Target, an SCP domain-containing protein from Thalassovita: MAAGTSVQSAITSLLNAERTKRGLGPLTPDAKLNSAAASHARDMDRRDYFAHQSPEGRTHVDRITAAGYCRASTAENLAKGYRTPERVIAGWMESAGHRKNMLNRKYTRFGISKVNGYWVMTLAGPCV

Starting antibody Fv: VH: QVQLVQSGAEVKKPGASVKVSCKASGYTLTDYFMHWVRQAPGQRLEWMGWITFSDGLTRYSQKFQDRVTITRDTSTTTAYMELSSLRSEDTAVYYCALRGRRSYIFAFDIWGQGTMVTVSS VL: DIVMTQSPDSLAVSLGERATINCKSSQSLSHGYTKIGDLAWYQQKPGQPPNLLIYWASTRASGVPDRFSGSGSGTDFTLTISSLQAEDVAVYYCHQYLSETRTFGGGTKVEIK

The two are predicted to dock like this:
């Protein structure tokens, strides 16, 4: 069983608990958004950097597109150094910008990946 | 337990190069970044760059990028730092240090004993 | 580069008394969680390499005595030795690992009064 499956289940539950208590619809996990998140988490881990842009200038939009996701409104949350899904969700909820992404009504799907000490969440709305 | 053992002290003239070795023992280094940090006498620590053992990827501080080369030999689990065009200001203790990829610490938790490099005419 | 500024440069404290060391960064070391900063503290004794004391601003490294504690967030950080012991005579450095280019403070020498 892949470690990503265990992380995804926990993050899905925690993320949607925060949304449900605020009257928001749940976000559905998406394989292409997971792939985009994993690509960035692996790259940050391999090259020891922490940023939305890769050293080559690639953005979360570029990664989501490369994973084959449709044209949509998107966002990305990053974290490093958290050991558990509970702690990373709490950490993101304490950050206004990260919280805004997680609680945005326009998103309907998400992806998540954890690679060593790096966490990446991708968020996307419906195809346009 | 991982240990880092560095090569011995060196005395160099200005304009020369120095190559310091750092041998890791006791563990597989594929799970670490090997960093190089120097400290002039009585001064603060100064980061120089890093290498990965797995694929030899390097990153250099902007201050040193024109004069430093970091390499590794996976068969001997040894990293090397070479500093060229030495000046008296390069007199310092040079350390190798490890940042674990799985430790969640991200700081340097394992250090070599240091190598004194003296640059004098 | 993120500039790290320590104060004081040196500090003399009686055995058993509290020592307090400050570190200020030129920009915030927090990334979305105010209790977590990309900040470490090292102890360095003469002729020895640095030894990691604190990481993530307040987490003690394995084997570090309880008298060492780290606090602070954002740009302002503190290392406290609650009851100074003879073996704590050393130079202490703060270190940021938020940016790719790691930087260190200028150091604080702690001595027994």
């Amino acid at each position: 069983m892949a470690a990503g499956t265990s992380v995804q289940s926990a993050i899905t539950s925690l993320l949607n608990a925060e949304r449900t208590k605020r009257g928001l619809g749940p976000l559905t996990p998406d394989a292409k958004l997971n792939s985009a998140a994993a690509s960035h988490a692996r790259d940050m881990d391999r090259r020891d950097y922490f940023a939305h842009q890769s050293p080559e200038g690639r953005t979360h939009v570029d990664r989501i597109t490369a994973a084959g996701y449709c044209r949509a409104s998107t966002a990305e949350n990053l974290a490093k150094g958290y050991r558990t899904p509970e702690r990373v969700i709490a950490g993101w909820m304490e950050s206004a910008g990260h919280r805004k992404n997680m609680l945005n009504r326009k998103y309907t799907r998400f992806g998540i990946s954890k690679v060593n000490g790096y966490w990446v969440m991708t968020l996307a709305g419906p195809c346009v | 337990q991982v240990q880092l053992v560095q090569s011995g002290a060196e005395v160099k003239k200005p304009g020369a190069s120095v190559k310091v070795s750092c041998k890791a023992s006791g563990y597989t280094l594929t799970d670490y970044f090997m960093h190089w940090v120097r400290q002039a006498p009585g001064q603060r620590l100064e980061w120089m760059g890093w290498i990965t053992f797995s694929d030899g990827l390097t990153r250099y501080s902007q201050k040193f990028q024109d004069r430093v080369t970091i390499t590794r030999d996976t068969s001997t689990t040894t990293a090397y730092m070479e500093l060229s065009s030495l000046r008296s200001e390069d007199t310092a203790v040079y350390y190798c240090a490890l940042r674990g990829r799985r430790s969640y610490i991200f700081a340097f938790d394992i250090w070599g004993q240091g190598t004194m490099v003296t640059v004098s005419s | 580069d993120i500039v790290m500024t320590q104060s004081p440069d040196s500090l003399a404290v009686s055995l058993g008394e509290r020592a307090t060391i400050n570190c200020k960064s030129s920009q915030s070391l927090s990334h979305g969680y105010t209790k977590i900063g990309d900040l470490a503290w090292y102890q360095q004794k003469p002729g020895q390499p640095p030894n990691l004391l604190i990481y993530w601003a307040s987490t003690r490294a394995s084997g570090v005595p309880d008298r060492f504690s780290g606090s602070g967030s954002g740009t302002d950080f503190t290392l406290t030795i609650s009851s100074l012991q003879a073996e704590d005579v050393a130079v202490y450095y703060c270190h940021q690992y938020l940016s790719e280019t790691r930087t260190f403070g200028g150091g604080t020498k702690v001595e027994i009064k």

The site included a charged stretch of the target from Asp45 to Asp48, a segment from Ala79 to Arg83, a helical region around Glu94, and Asn116 to Tyr118. Binder residues are marked HC (heavy chain) or LC (light chain), and unmarked residues belong to the target. Numbering is sequential along each chain and follows no antibody scheme. Every structure and binding outcome here was predicted by computer, and none was measured.

## Trial 1

LC D38W replaced an aspartate that formed a salt bridge with Lys80. The variant scored far below the starting design and had no reliable binding pose. Tryptophan probably deprived the lysine of its countercharge while crowding it.

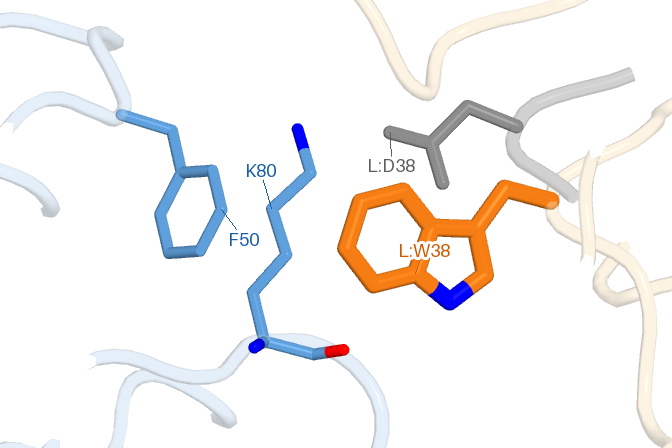
LC D38W beside Phe50 and Lys80, with the old side chain gray, the new one orange and target residues blue. Here and below, any dashes link polar atoms that lie close in one sampled model; only those that persist from model to model count as bonds in the text.

## Trial 2

HC R102T shortened a CDR-H3 arginine that only grazed Asn116. It scored level with the starting design and was not kept. Threonine grazed the same residue, suggesting that the charge contributed little.

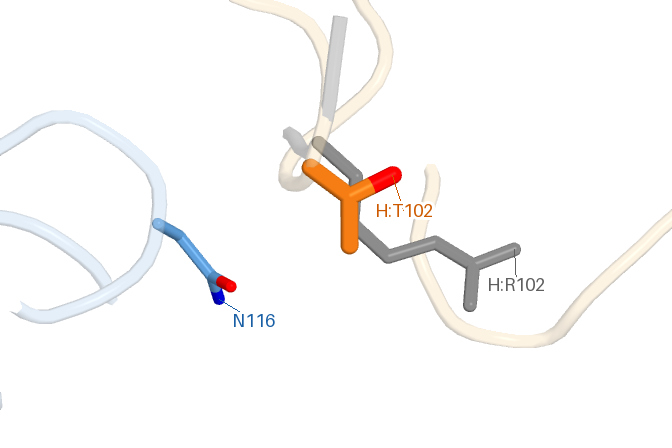
HC R102T next to Asn116.

## Trial 3

HC L57G + HC Y104D + LC H31D changed a leucine lying against Arg47, a tyrosine contacting Arg83, Lys114, Asn116 and Gly117, and a histidine against Phe50 and Lys80. The modelled interaction became much weaker, with no dependable pose. Lost packing and the tyrosine's lost hydrogen bonds were plausible causes, though no substitution was isolated.

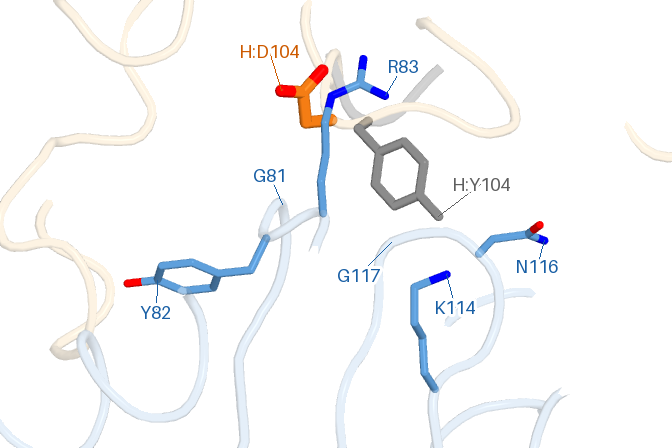
HC Y104D laid onto the earlier pose, near Arg83, Lys114 and Asn116.

## Trial 4

In HC R101E + HC F106Q + LC E100D, the arginine had paired with Asp45, the phenylalanine had rested on Lys80, Gly117 and Tyr118, and the glutamate had no persistent contact. The variant scored far below the starting design and could not be placed reliably. Reversing the charge facing Asp45 may have compounded the loss of aromatic packing.

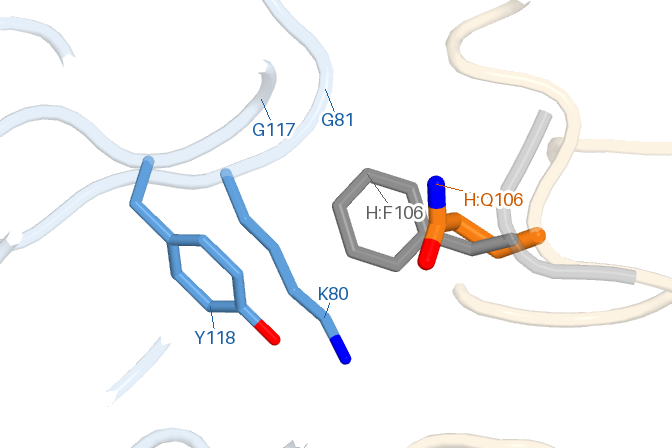
HC F106Q laid onto the earlier pose, near Lys80, Gly117 and Tyr118.

## Trial 5

LC L98I altered a CDR-L3 leucine that brushed Lys80. The modelled interaction was essentially unchanged, and leucine stayed. Isoleucine made no lasting contact. HC Phe33 lost its packing against Arg46, but HC Arg59 no longer sat near the like-charged Arg47, so small effects may have cancelled.

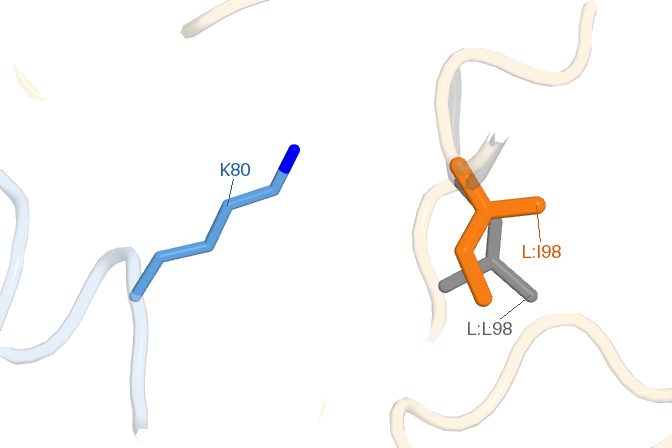
LC L98I beside Lys80.

## Trial 6

LC T34P replaced a CDR-L1 threonine with no regular target contact. It scored above the starting design and became the working design. Proline lightly touched Glu94, and HC Leu57 gained packing against Arg46. With so little new contact, proline may have helped by restricting the loop's backbone to a suitable shape.

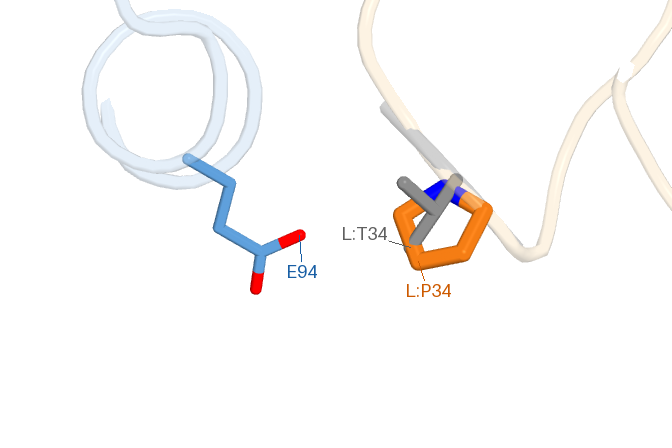
LC T34P beside Glu94.

## Trial 7

HC L57F + HC Y104W + LC Y33R enlarged the leucine on Arg46 and Arg47 and the tyrosine near Arg83 and Lys114, and replaced a CDR-L1 ring contacting Tyr82, Gly91 and Glu94. The result scored far below the working design, without a credible pose. Extra bulk or a charge on a packing surface could have been responsible.

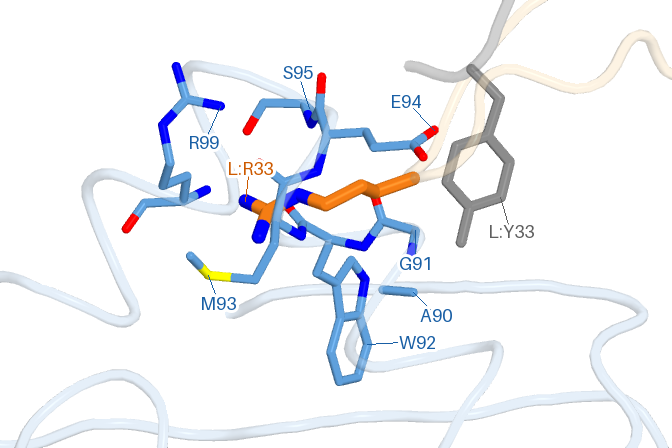
LC Y33R laid onto the earlier pose, near Gly91, Trp92 and Glu94.

## Trial 8

HC R99K + HC Y104W + HC F106L altered CDR-H3 at its salt bridge to Asp48, its hydrogen bonds to Lys114 and Asn116, and its packing around Tyr118. The modelled interaction weakened sharply, and no trustworthy pose emerged. Each substitution preserved broad chemical character, so exact shape probably mattered somewhere in this loop.

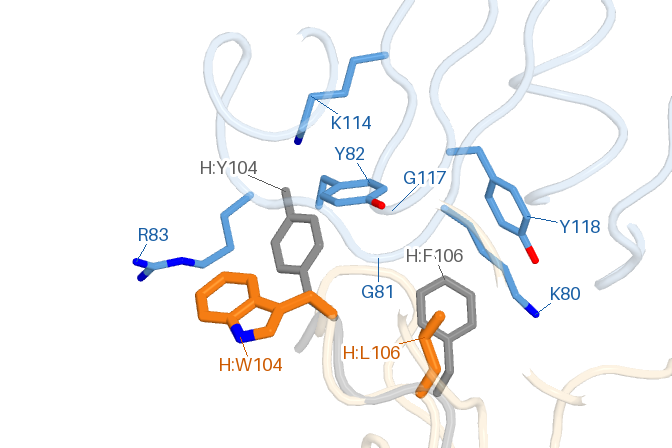
HC Y104W + HC F106L with Lys80, Arg83, Lys114 and Tyr118.

## Trial 9

LC L98N put an amide in place of the leucine skimming Phe50 and Lys80. It scored below the working design. Asparagine kept only a faint contact with Phe50. Since isoleucine had been tolerated without touching the target consistently, hydrophobicity here may have supported the loop itself.

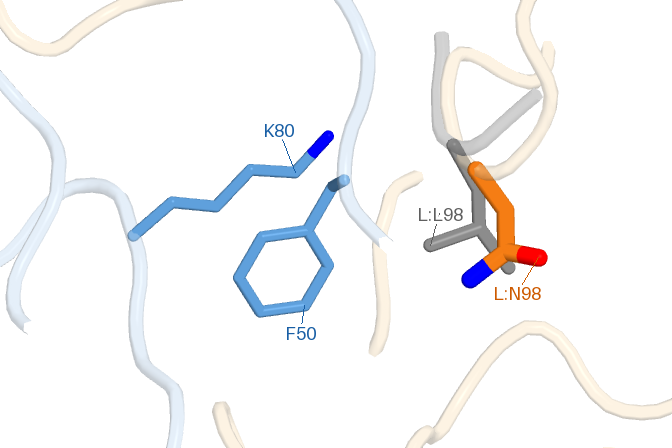
LC L98N near Phe50 and Lys80.

## Trial 10

HC M34L + LC Y33L + LC T101P changed the tyrosine on Tyr82, Gly91 and Glu94, along with two residues lacking stable target contacts. The modelled interaction got stronger, and all three substitutions were carried forward.

LC Leu33 nestled against Ala79, Tyr82, Gly91, Trp92 and His98, while the other two remained out of contact. The backbone of LC Gly32 gained a hydrogen bond to Ser95, although LC Glu100 now lay near the like-charged Asp48. A compact leucine plausibly fitted the largely nonpolar patch better than tyrosine, but its contribution was not isolated.

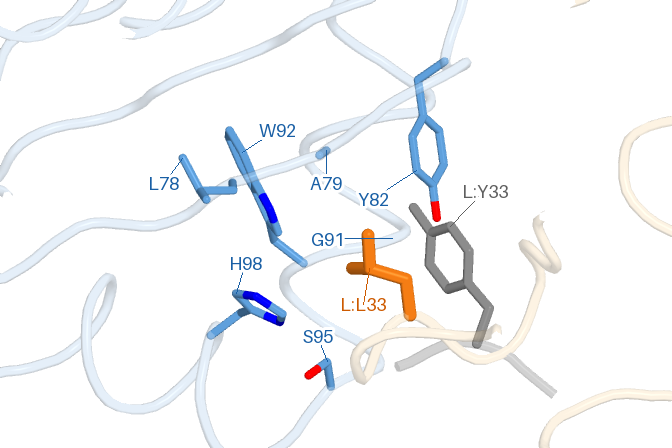
LC Y33L among Ala79, Tyr82, Gly91, Trp92 and His98.

## Trial 11

HC G100N + LC K35S + LC E100L replaced a glycine with no settled contact, a lysine salt-bridged to Glu94, and the glutamate near Asp48. The variant scored above the working design and took its place.

The asparagine made no lasting contact, the serine grazed Tyr82, and the leucine grazed Asp48. Asp48 gained a hydrogen bond from HC Trp50 and lost its salt bridge with LC Arg102. Relief of repulsion between the acids may have outweighed the lost ion pairs, though the substitutions were only tested together.

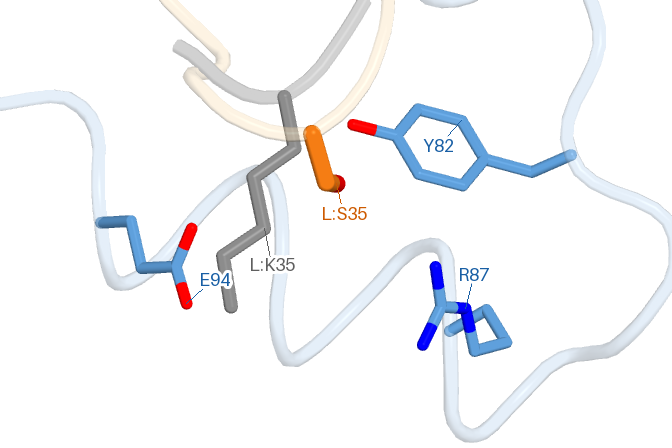
LC K35S with Tyr82, Arg87 and Glu94.

## Trial 12

HC F106Q, this time alone, removed the ring lying against Lys80, Gly117 and Tyr118. The modelled interaction got weaker. Glutamine formed a hydrogen bond to Lys80, which apparently did not make up for the ring's broad packing surface.

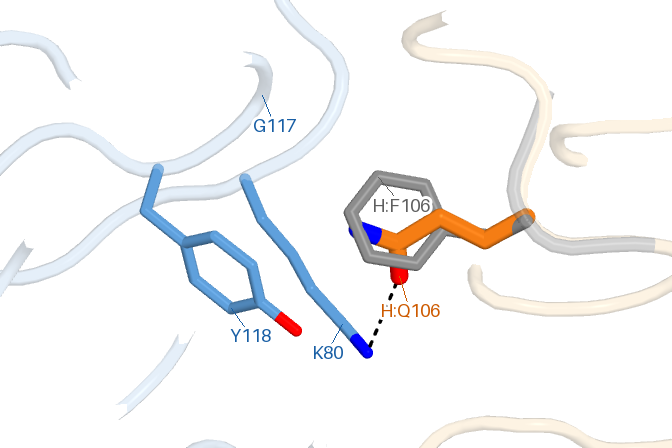
HC F106Q beside Lys80, Gly117 and Tyr118.

## Trial 13

HC R99N exchanged the arginine paired with Asp48 for a short, neutral side chain. This scored below the working design. Asparagine did not engage the target, although HC Tyr104 picked up packing against Asn116 and Gly117. The missing salt bridge was the likely cost.

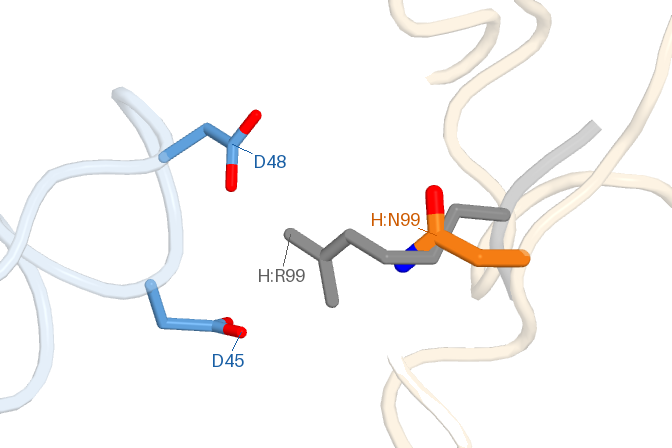
HC R99N near Asp45 and Asp48.

## Trial 14

HC L57Q + HC F106G + LC D38E changed the leucine on Arg47 and two partners of Lys80, the phenylalanine and the salt-bridging aspartate. The modelled interaction was far weaker, and the pose was uncertain. Glycine removed a ring that already appeared useful, and the longer acid may have fitted Lys80 poorly.

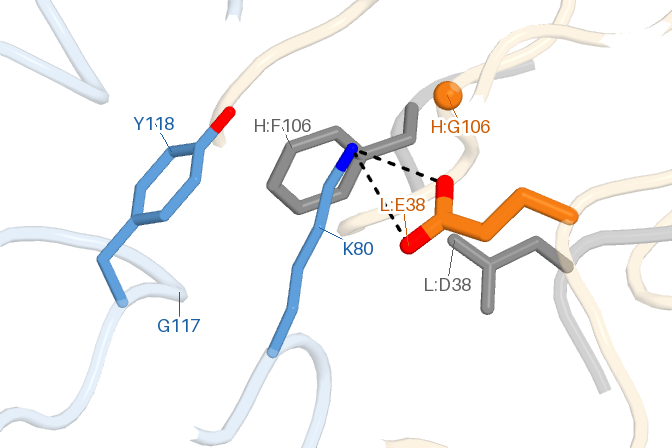
HC F106G + LC D38E around Lys80, Gly117 and Tyr118.

## Trial 15

LC Y55I + LC W56Y + LC L100I replaced a framework tyrosine brushing Arg83, a tryptophan covering Lys80 and Gly81, and the leucine grazing Asp48. The combination scored below the working design. LC Ile55 lost touch with the target, LC Tyr56 lay only against Gly81, and LC Ile100 still grazed Asp48. Reduced aromatic cover over Lys80 was one likely cause.

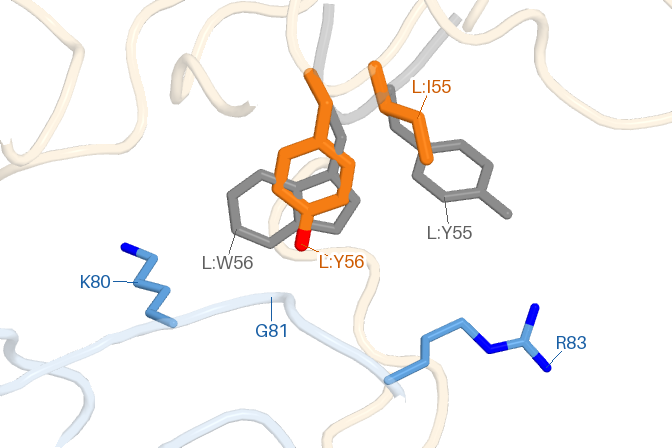
LC W56Y + LC Y55I near Lys80, Gly81 and Arg83.

## Trial 16

HC D55S removed a CDR-H2 aspartate paired with Arg46. It scored about even with the working design and was not adopted. Serine made no regular contact, so the salt bridge seemed to add little, perhaps because water could satisfy the arginine equally well.

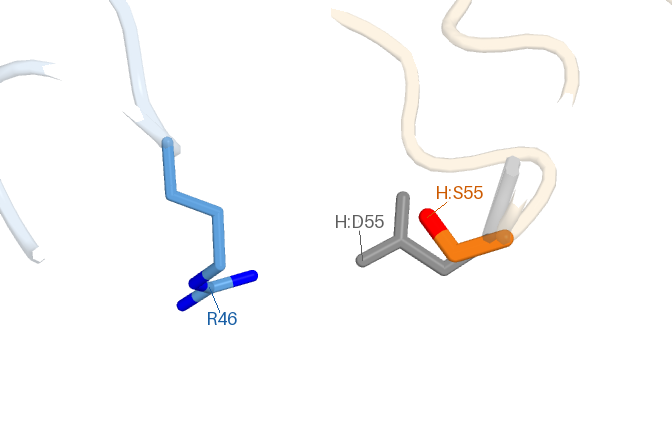
HC D55S beside Arg46.

## Trial 17

HC R99K + LC P34I + LC Y55G changed the arginine paired with Asp48, the proline now resting on Glu94, and the tyrosine brushing Arg83. The variant scored far below the working design.

Lysine kept the salt bridge, and glycine made no lasting contact. Isoleucine lay against Ala79 and Tyr82, with a hydrogen bond between its backbone and that of Lys80. These new partners suggested that CDR-L1 had shifted without its proline, although the other substitutions may also have hurt.

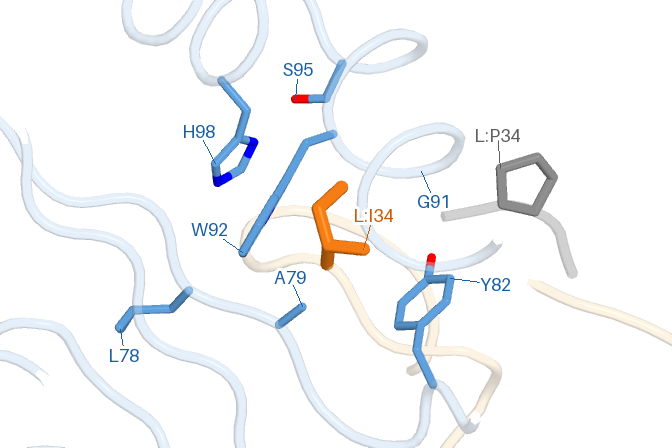
LC P34I near Ala79, Tyr82 and Trp92, with the old binder laid onto the new pose.

## The resulting design

The best design came from trial 11 and scored far above the start. It carried HC M34L + HC G100N + LC Y33L + LC T34P + LC K35S + LC E100L + LC T101P, and its interface was predicted with confidence.

Final sequence: VH: QVQLVQSGAEVKKPGASVKVSCKASGYTLTDYFLHWVRQAPGQRLEWMGWITFSDGLTRYSQKFQDRVTITRDTSTTTAYMELSSLRSEDTAVYYCALRNRRSYIFAFDIWGQGTMVTVSS VL: DIVMTQSPDSLAVSLGERATINCKSSQSLSHGLPSIGDLAWYQQKPGQPPNLLIYWASTRASGVPDRFSGSGSGTDFTLTISSLQAEDVAVYYCHQYLSLPRTFGGGTKVEIK

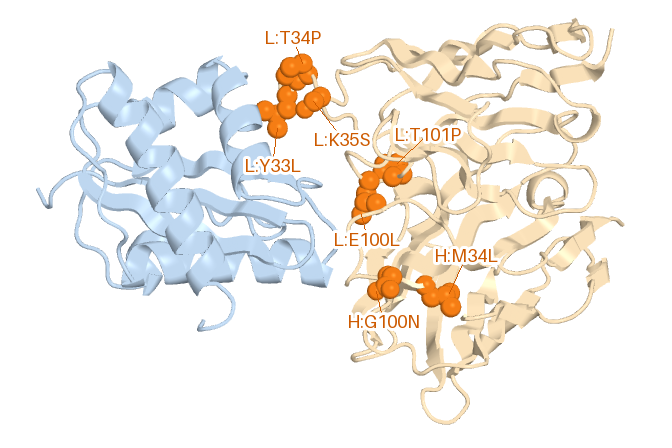
The whole final complex, with the target pale blue, the binder pale orange and side chains that differ from the start as orange spheres.

The predictions favored surrounding Lys80 with a short acid, LC Asp38, and the aromatic rings of HC Phe106 and LC Trp56. Asp48 was best served by the positive HC Arg99, with a neutral residue at LC position 100. In CDR-L1, they favored proline at LC position 34 and, as part of a combination, leucine at LC position 33 against Tyr82 and Trp92. HC Arg101 on Asp45 and HC Tyr104 on Arg83 also seemed worth keeping, although, like LC Trp56, they were only changed alongside other residues.

The side chains of HC Asp55 and HC Arg102 appeared replaceable. The predictions argued against bulk at LC position 38, polar replacements for HC Phe106 or LC Leu98, loss of the charge at HC position 99, and changing several established contacts at once.